# Mutating a minibinder against a plant receptor-like kinase

A tryptophan on a loop marks this site, which also includes a β-strand and a stretch rich in phenylalanine. The target is an inactive leucine-rich repeat receptor-like protein kinase from Lamiales. All structures and binding outcomes here are computed, not measured.

Target sequence: MLLCLSWSLLIWDTHELQSSQTQVLLQLRKQLEYPKPLDYWLNPGIDLCFASSPQVNITCSNNFVTEIRVFGDKQSRDGNFNGIPVPYKTLSQNFSMDSLVATLSRLNSLRVLSLVSLGIWGPIPDKIHRLQSLEHLDLSWNFLYGSVPQTLPRIVKLQILKLDGNFLNGTLPGQFDSFFGSYKFKS

Starting 64-residue binder: MKYNYDGEIVKQRIIEINGYEVEATQFISKEGYKKLALYFIELKLTILLGPLTDEEFEEVIESI

Predicted starting complex, target first:
């Protein structure tokens, strides 16, 4: 008549992520150039599904990642007065938005993705539609440019797309044309 | 789904983008930014953009 019931209740929720899911998260951290809020992901024995911080939240279901929320300190705008980007806060020239999307597409259960103020730059690639399970996508306060891709409606579950604080169609000043590209305000 | 605006609605218009009926809403967020929400009624999708000036808001509407 010992404490057997209390011990079995403690272990039924402790599922480890599949190693492939963990590998995708570690690749994501590398592609984002090792932001300091993600340093704790390397702690031995950590369960990323249950560890969080004010800047980082990972949610899982059935040992698969369903939500990723990462908030950085590389905000693209200095406020609401001039909207001029601060280019020194972008990720390096080794960063690729195409590669980021390809990595995230390996998370087949991903419903919520927030990558905010992380220095992400580039056009939003057509392959964004490969994230078929997304319901919410937040890429706000980054250095994205160009237009919203025509493939976006193929994400049939998508309900919210936050792109505020970027440099999409009609929001880019001309001083960054050579690096970010320029999109016209007419047609 | 319609976005729950976290602030004051400034202006709303029904427009068409690529054959979709869109409710375009200019609002002031709780942080004080004038933003644009595009609610694609058929898709039940809201896209958030901005911050935008009043002139940029009109330009985006006309360029679509």
């Amino acid at each position: 008549m010992l404490l057997c019931l209390s011990w079995s209740l403690l272990i039924w929720d402790t599922h480890e992520l599949q190693s492939s899911q963990t590998q995708v998260l570690l690749q994501l951290r590398k592609q984002l150039e090792y932001p300091k809020p993600l340093d704790y992901w390397l702690n031995p024995g950590i369960d990323l599904c249950f560890a969080s911080s004010p800047q980082v939240n990972i949610t899982c279901s059935n040992n698969f990642v369903t939500e990723i929320r990462v908030f950085g300190d590389k905000q693209s705008r200095d406020g609401n007065f001039n909207g001029i980007p601060v280019p020194y806060k972008t990720l390096s020239q080794n960063f690729s938005m195409d590669s980021l999307v390809a990595t995230l597409s390996r998370l087949n259960s991903l419903r919520v993705l927030s990558l905010v103020s992380l220095g992400i730059w580039g056009p939003i690639p057509d392959k964004i539609h490969r994230l078929q399970s997304l319901e919410h996508l937040d890429l706000s306060w980054n250095f994205l440019y160009g237009s919203v891709p025509q493939t976006l409606p193929r994400i049939v579950k998508l309900q919210i797309l936050k792109l505020d604080g970027n440099f999409l169609n009609g929001t880019l000043p001309g001083q960054f044309d050579s690096f970010f590209g320029s999109y016209k305000f007419k047609s | 789904m319609k976005y729950n605006y976290d602030g004051e609605i400034v202006k709303q218009r029904i427009i068409e983008i690529n054959g979709y009926e869109v409710e375009a809403t200019q609002f002031i967020s709780k942080e004080g930014y004038k933003k644009l929400a595009l609610y694609f009624i058929e898709l039940k999708l809201t896209i958030l953009l901005g911050p935008l000036t009043d002139e940029e808001f009109e330009e985006v509407i006309e360029s679509i």

The binder's fourth strand pairs with the target's strand through backbone hydrogen bonds. Each mutant is built on the reference, the best design so far, and compared with it. Residues belong to the binder unless marked as the target's.

## Mutant 1

What does p.Leu43Ile + p.Leu49Tyr + p.Ser63Thr do?

It is predicted to be neutral. Ile43 still meets target Pro153, Tyr49 additionally reaches target Thr171 and Phe179, and Thr63 finds target Pro173. The binder shifts and loses a backbone hydrogen bond to target Asp164, perhaps cancelling these gains.

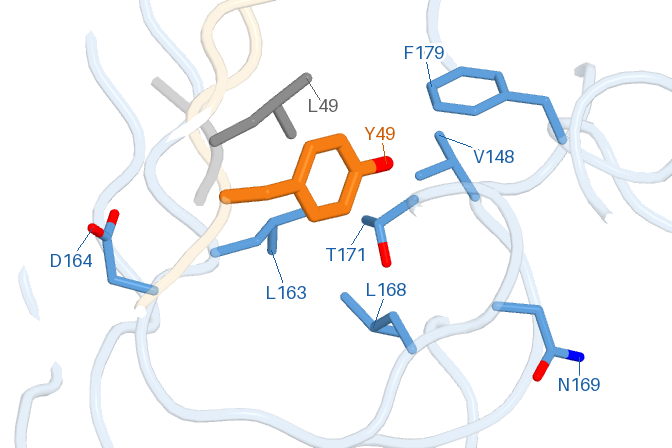
p.Leu49Tyr near target Leu163 and Phe179, with the old side chain gray, the new orange and target residues blue. In every panel, a dashed line is a polar contact in that particular model; the text counts only contacts that most of the models share.

## Mutant 2

How does p.Leu43Ala + p.Leu45Val + p.Val60Ile fare?

It is predicted to bind worse. Ala43 lets go of target Pro153, and Val45, on the pairing strand, loses target Leu158 and Ile160. The shorter side chains probably bury less hydrophobic surface.

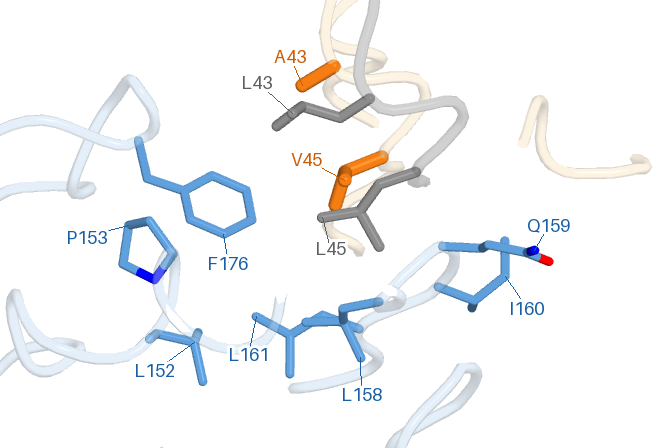
p.Leu43Ala + p.Leu45Val near target Pro153, Leu158 and Ile160.

## Mutant 3

What follows from p.Asn18Leu + p.Tyr33Glu + p.Lys35Tyr + p.Ile47Met?

Weaker binding is predicted. Leu18 and Met47 reach target Phe180, but on the third strand Glu33 loses target Trp141 and Tyr35 forfeits the salt bridge to target Asp164. These losses may outweigh the added packing.

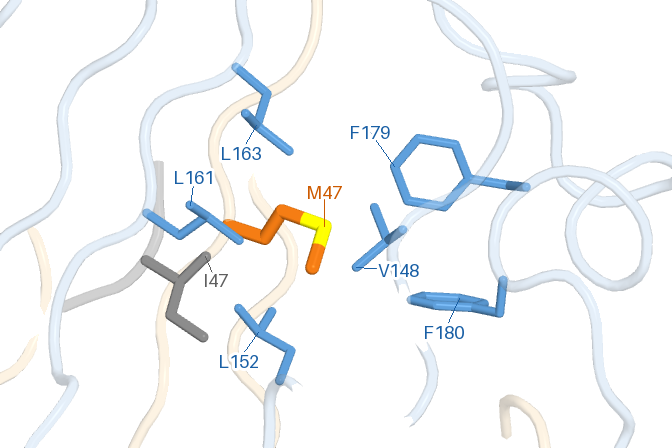
p.Ile47Met near target Leu161, Phe179 and Phe180.

## Mutant 4

How does p.Leu49Phe + p.Ser63Thr compare?

It is predicted to bind better and becomes the reference. Phe49 extends from target Leu163 to Thr171 and Phe179, while Thr63, on the helix, meets target Pro173. The binder resettles, bringing Ile15, Ile17 and Asn18 against the target's phenylalanine-rich loop. Covering these nonpolar rings plausibly helps.

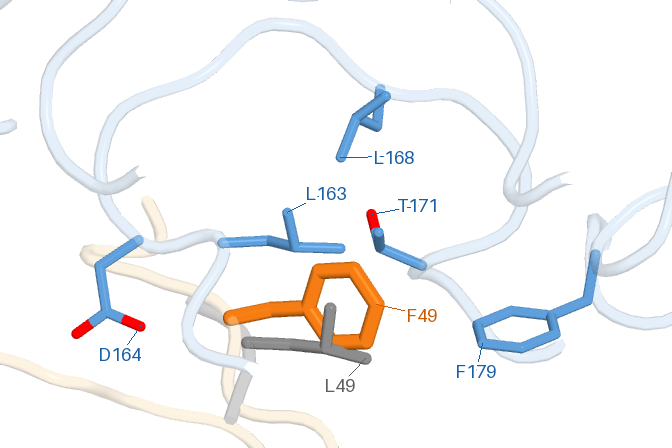
p.Leu49Phe near target Leu163, Thr171 and Phe179.

## Mutant 5

What happens with p.Lys44Glu + p.Phe49Leu?

Predicted binding hardly changes. Leu49 loses target Leu163 but retains target Thr171 and Phe179, so an aromatic ring seems optional. Position 44 only grazes the target with either charge.

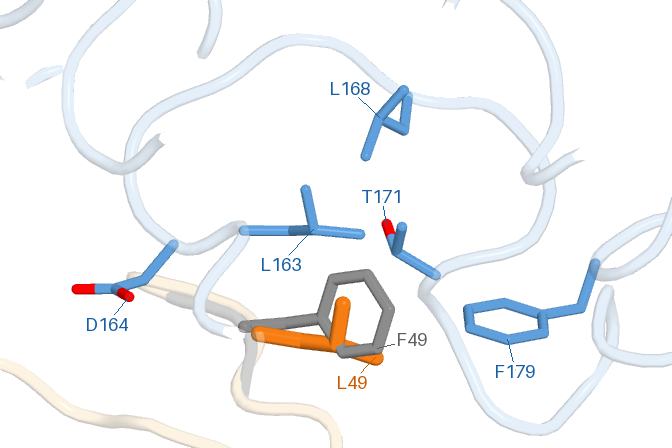
p.Phe49Leu near target Thr171 and Phe179.

## Mutant 6

What about p.Lys44Glu + p.Thr63Ser?

This pair is predicted to be neutral. Ser63 still rests against target Pro173, suggesting that threonine's methyl group is dispensable.

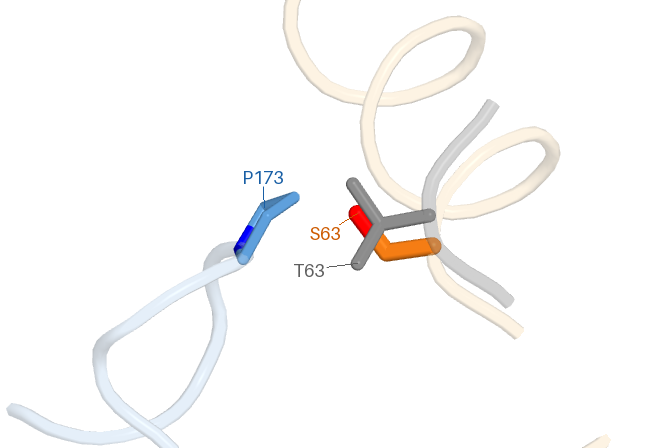
p.Thr63Ser beside target Pro173.

## Mutant 7

What does p.Ile15Leu + p.Asn18Leu + p.Leu48Phe + p.Phe49Val do?

It is predicted to bind far worse. No reliable binding arrangement emerges, so contacts cannot identify the cause. In the reference, positions 15, 18 and 49 all touch the target's phenylalanines, and reshaping them together may spoil that fit.

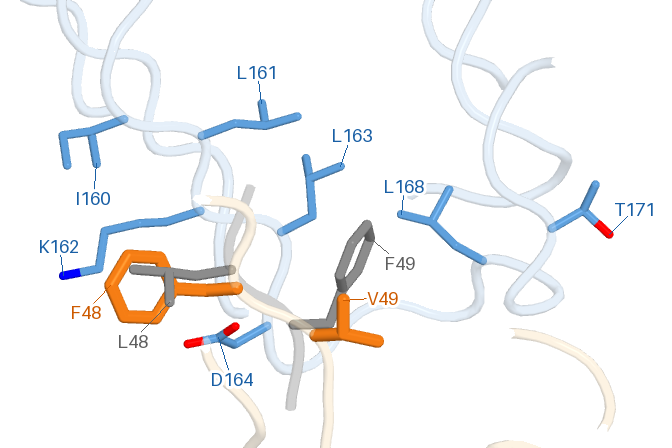
p.Leu48Phe + p.Phe49Val near target Lys162 and Leu163.

## Mutant 8

How does p.Tyr20Glu + p.Lys35Asn + p.Phe40Tyr + p.Leu48Tyr fare?

It is predicted to bind about as well as the reference. Positions 20 and 40 release target Phe180, and the salt bridge from position 35 disappears. In possible compensation, Tyr40 hydrogen-bonds to the backbone of target Pro173, and Tyr48 extends the backbone pairing to target Asp164.

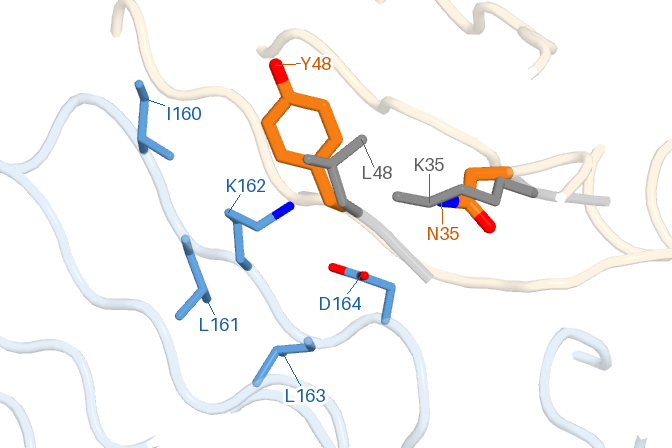
p.Lys35Asn + p.Leu48Tyr near target Lys162 and Asp164.

## Mutant 9

What is the effect of p.Ile47Tyr + p.Leu48Asp + p.Asp54Asn + p.Val60Tyr?

It is predicted to be strongly deleterious. Asp48 puts a negative charge near target Asp164 and loses the backbone bond to target Leu163. Tyr47, Ile17 and Leu38 also come away from target Phe179. Both repulsion and lost packing may contribute.

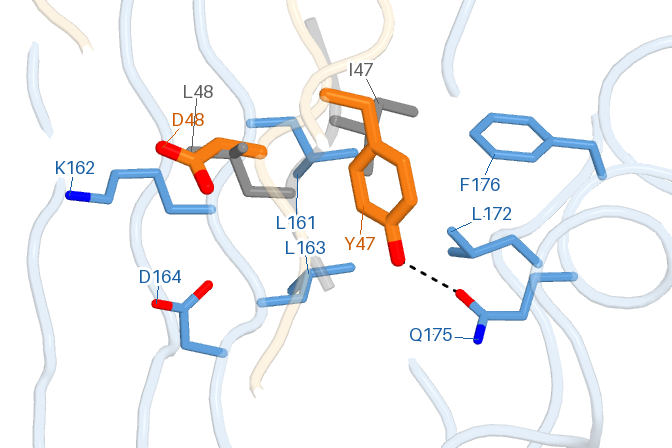
p.Ile47Tyr + p.Leu48Asp near target Leu161, Asp164 and Phe176.

## Mutant 10

What comes of p.Tyr3Phe + p.Gln26Leu + p.Lys44Glu + p.Thr63Ser?

Tighter binding is predicted, and this mutant becomes the reference. The contacts do not explain why: Phe3, Glu44 and Ser63 merely brush the target, and Leu26 has no lasting contact. Mutant 6's neutrality hints that position 3 or 26 is involved.

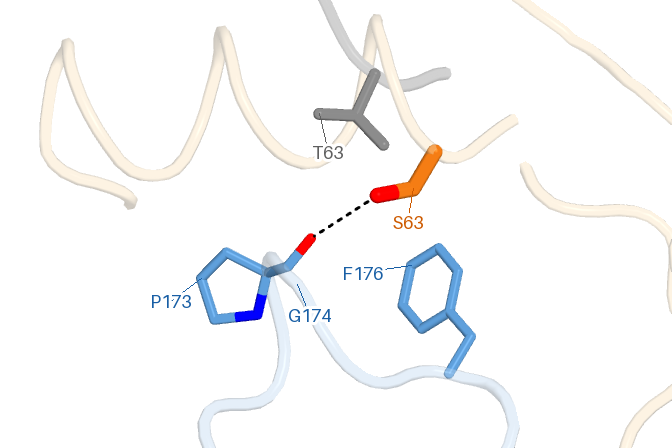
p.Thr63Ser near target Pro173 and Gly174.

## Mutant 11

How does p.Leu45Ser + p.Glu59Lys compare?

It is predicted to bind much more weakly, and cannot be placed reliably on the target. Small, polar serine probably cannot replace leucine against target Leu158, Gln159 and Ile160, although the charge reversal on the helix may also matter.

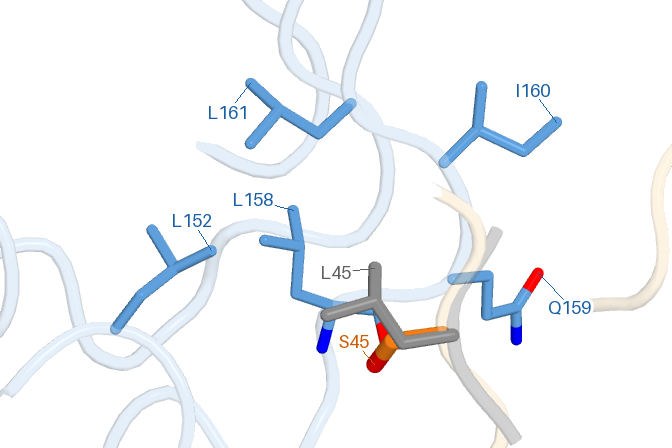
p.Leu45Ser, overlaid on the reference's pose, near target Leu158 and Ile160.

## Mutant 12

What happens with p.Glu16Asp + p.Leu45Tyr?

The pair is predicted to weaken binding greatly, leaving no dependable complex. Glu16 makes no stable target contact in the reference, so suspicion falls on Tyr45, whose ring may be too bulky for leucine's place.

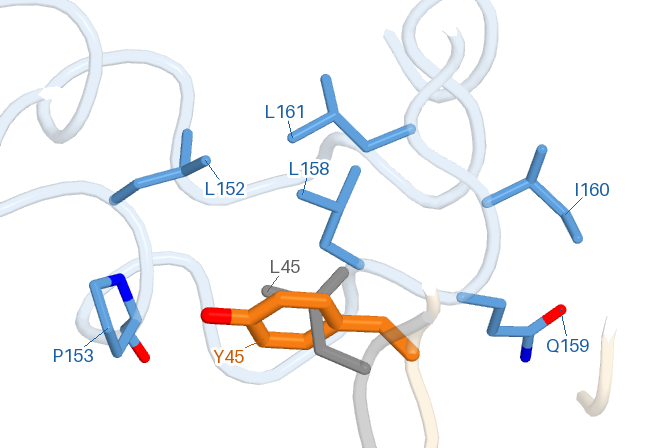
p.Leu45Tyr near target Leu158, Gln159 and Ile160.

## Mutant 13

What does p.Glu16Arg + p.Leu38Arg + p.Pro51Leu + p.Glu56Asp do?

Far worse binding is predicted, with no trustworthy placement. In the reference, Leu38 lies against target Phe176 and Phe179, and Pro51 against target Trp141. Burying a charge at 38 or losing the loop's rigid proline could each be costly.

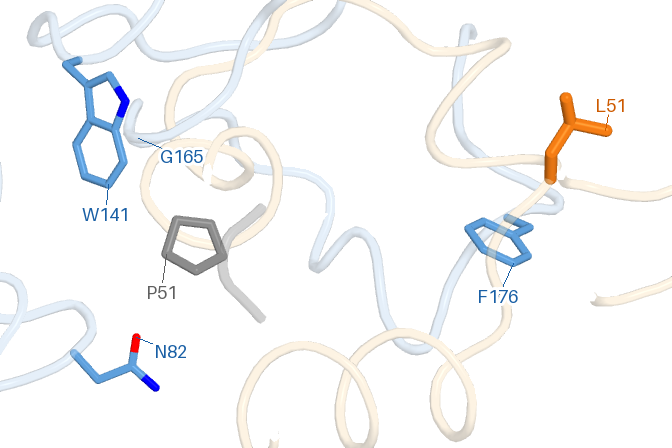
p.Pro51Leu, overlaid on the reference's pose, near target Trp141.

## Mutant 14

What follows from p.Glu16Trp + p.Phe40Trp + p.Thr46Ser?

It is predicted to be highly deleterious. Ser46 preserves the backbone pairing and Trp16 stays off the target, but Trp40 trades target Phe179 for Phe176. Asn18, Leu38 and Leu43 also lose packing, perhaps because the larger ring disturbs the fit.

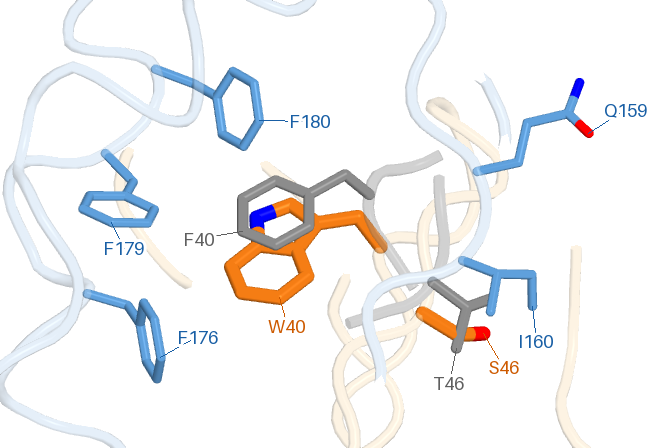
p.Phe40Trp + p.Thr46Ser near target Gln159, Phe176 and Phe180.

## Mutant 15

How does p.Asn18Asp + p.Leu36Glu + p.Leu45Ile + p.Thr46Val fare?

The prediction is neutral. Asp18 adds a hydrogen bond to the backbone of target Phe180, and Glu36 meets target Thr171. Ile45 keeps only target Leu158, but Val46 takes up target Ile160 with its backbone bonds intact, possibly making up the difference.

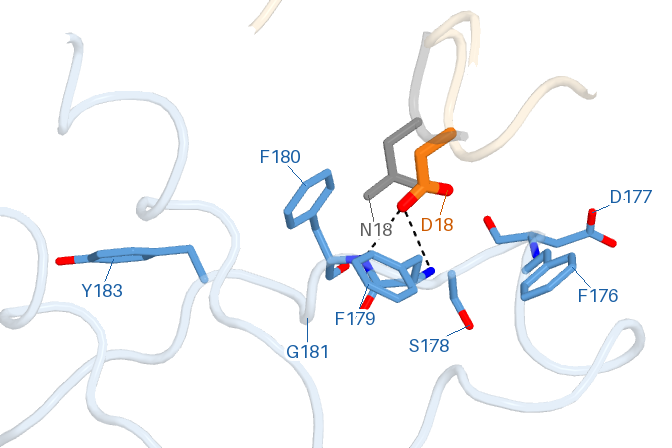
p.Asn18Asp near target Ser178 and Phe180.

## Mutant 16

What is the effect of p.Ile17Lys + p.Asn18Trp + p.Leu48Lys + p.Ser63Trp?

It is predicted to bind far more weakly. Lys17 exchanges packing against target Phe176 and Phe179 for a salt bridge to target Asp177, and Lys48 loses contact with target Lys162. Both tryptophans touch the target, but the new contacts apparently cannot repay these losses.

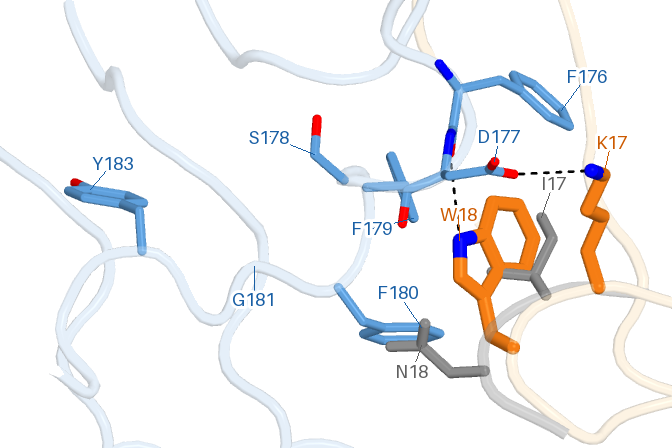
p.Ile17Lys + p.Asn18Trp near target Phe176, Asp177 and Phe179.

## Mutant 17

What comes of p.Asn18Val + p.Leu48Ser + p.Ser63Met?

The set is predicted to strengthen binding and gives the new reference. Val18 nestles against target Asp177, Phe180 and Tyr183, and Met63 lies along target Pro173 and Gly174. Ser48 keeps the strand pairing and hydrogen-bonds to target Asp164, a natural partner for a hydroxyl. Any of the three could drive the gain.

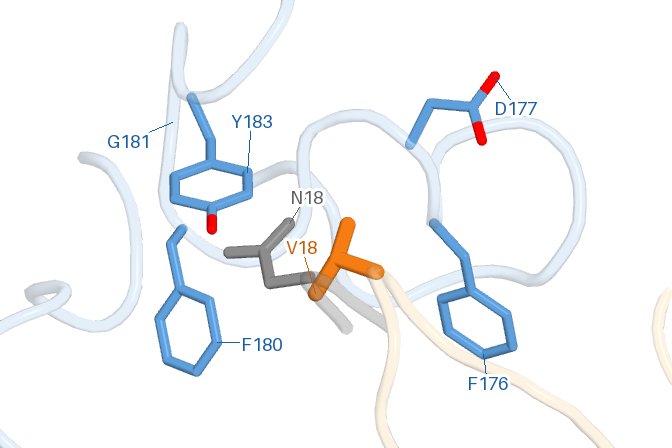
p.Asn18Val near target Asp177, Phe180 and Tyr183.

## What this target wants

Mutant 17 is the best design overall and is predicted to bind far better than the start. It carries p.Tyr3Phe + p.Asn18Val + p.Gln26Leu + p.Lys44Glu + p.Leu48Ser + p.Leu49Phe + p.Ser63Met.

Final sequence: MKFNYDGEIVKQRIIEIVGYEVEATLFISKEGYKKLALYFIELELTISFGPLTDEEFEEVIEMI

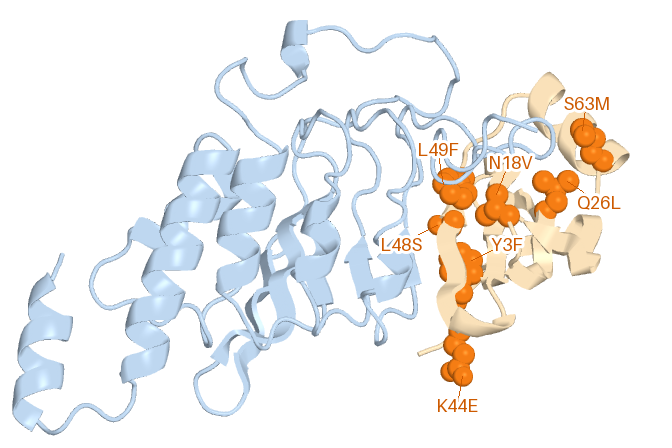
The final complex, with the target pale blue, the binder pale orange and mutated side chains as orange spheres.

The predictions favor backbone pairing from positions 46, 48 and 50 to the target's Gln159–Gly165 stretch, flanked by hydrophobic packing. That means leucine, or perhaps isoleucine, at 45, and nonpolar side chains at 15, 17, 38, 40, 47 and 49 against target Phe176 or Phe179. The best combination adds Val18, Ser48 and Met63, and keeps Tyr33 and Pro51 against target Trp141.

Because mutations come in groups, the cautions are inferences. The predictions disfavor charges at 17, 38 and 48, smaller or much bulkier residues at 45, and tryptophan at 40.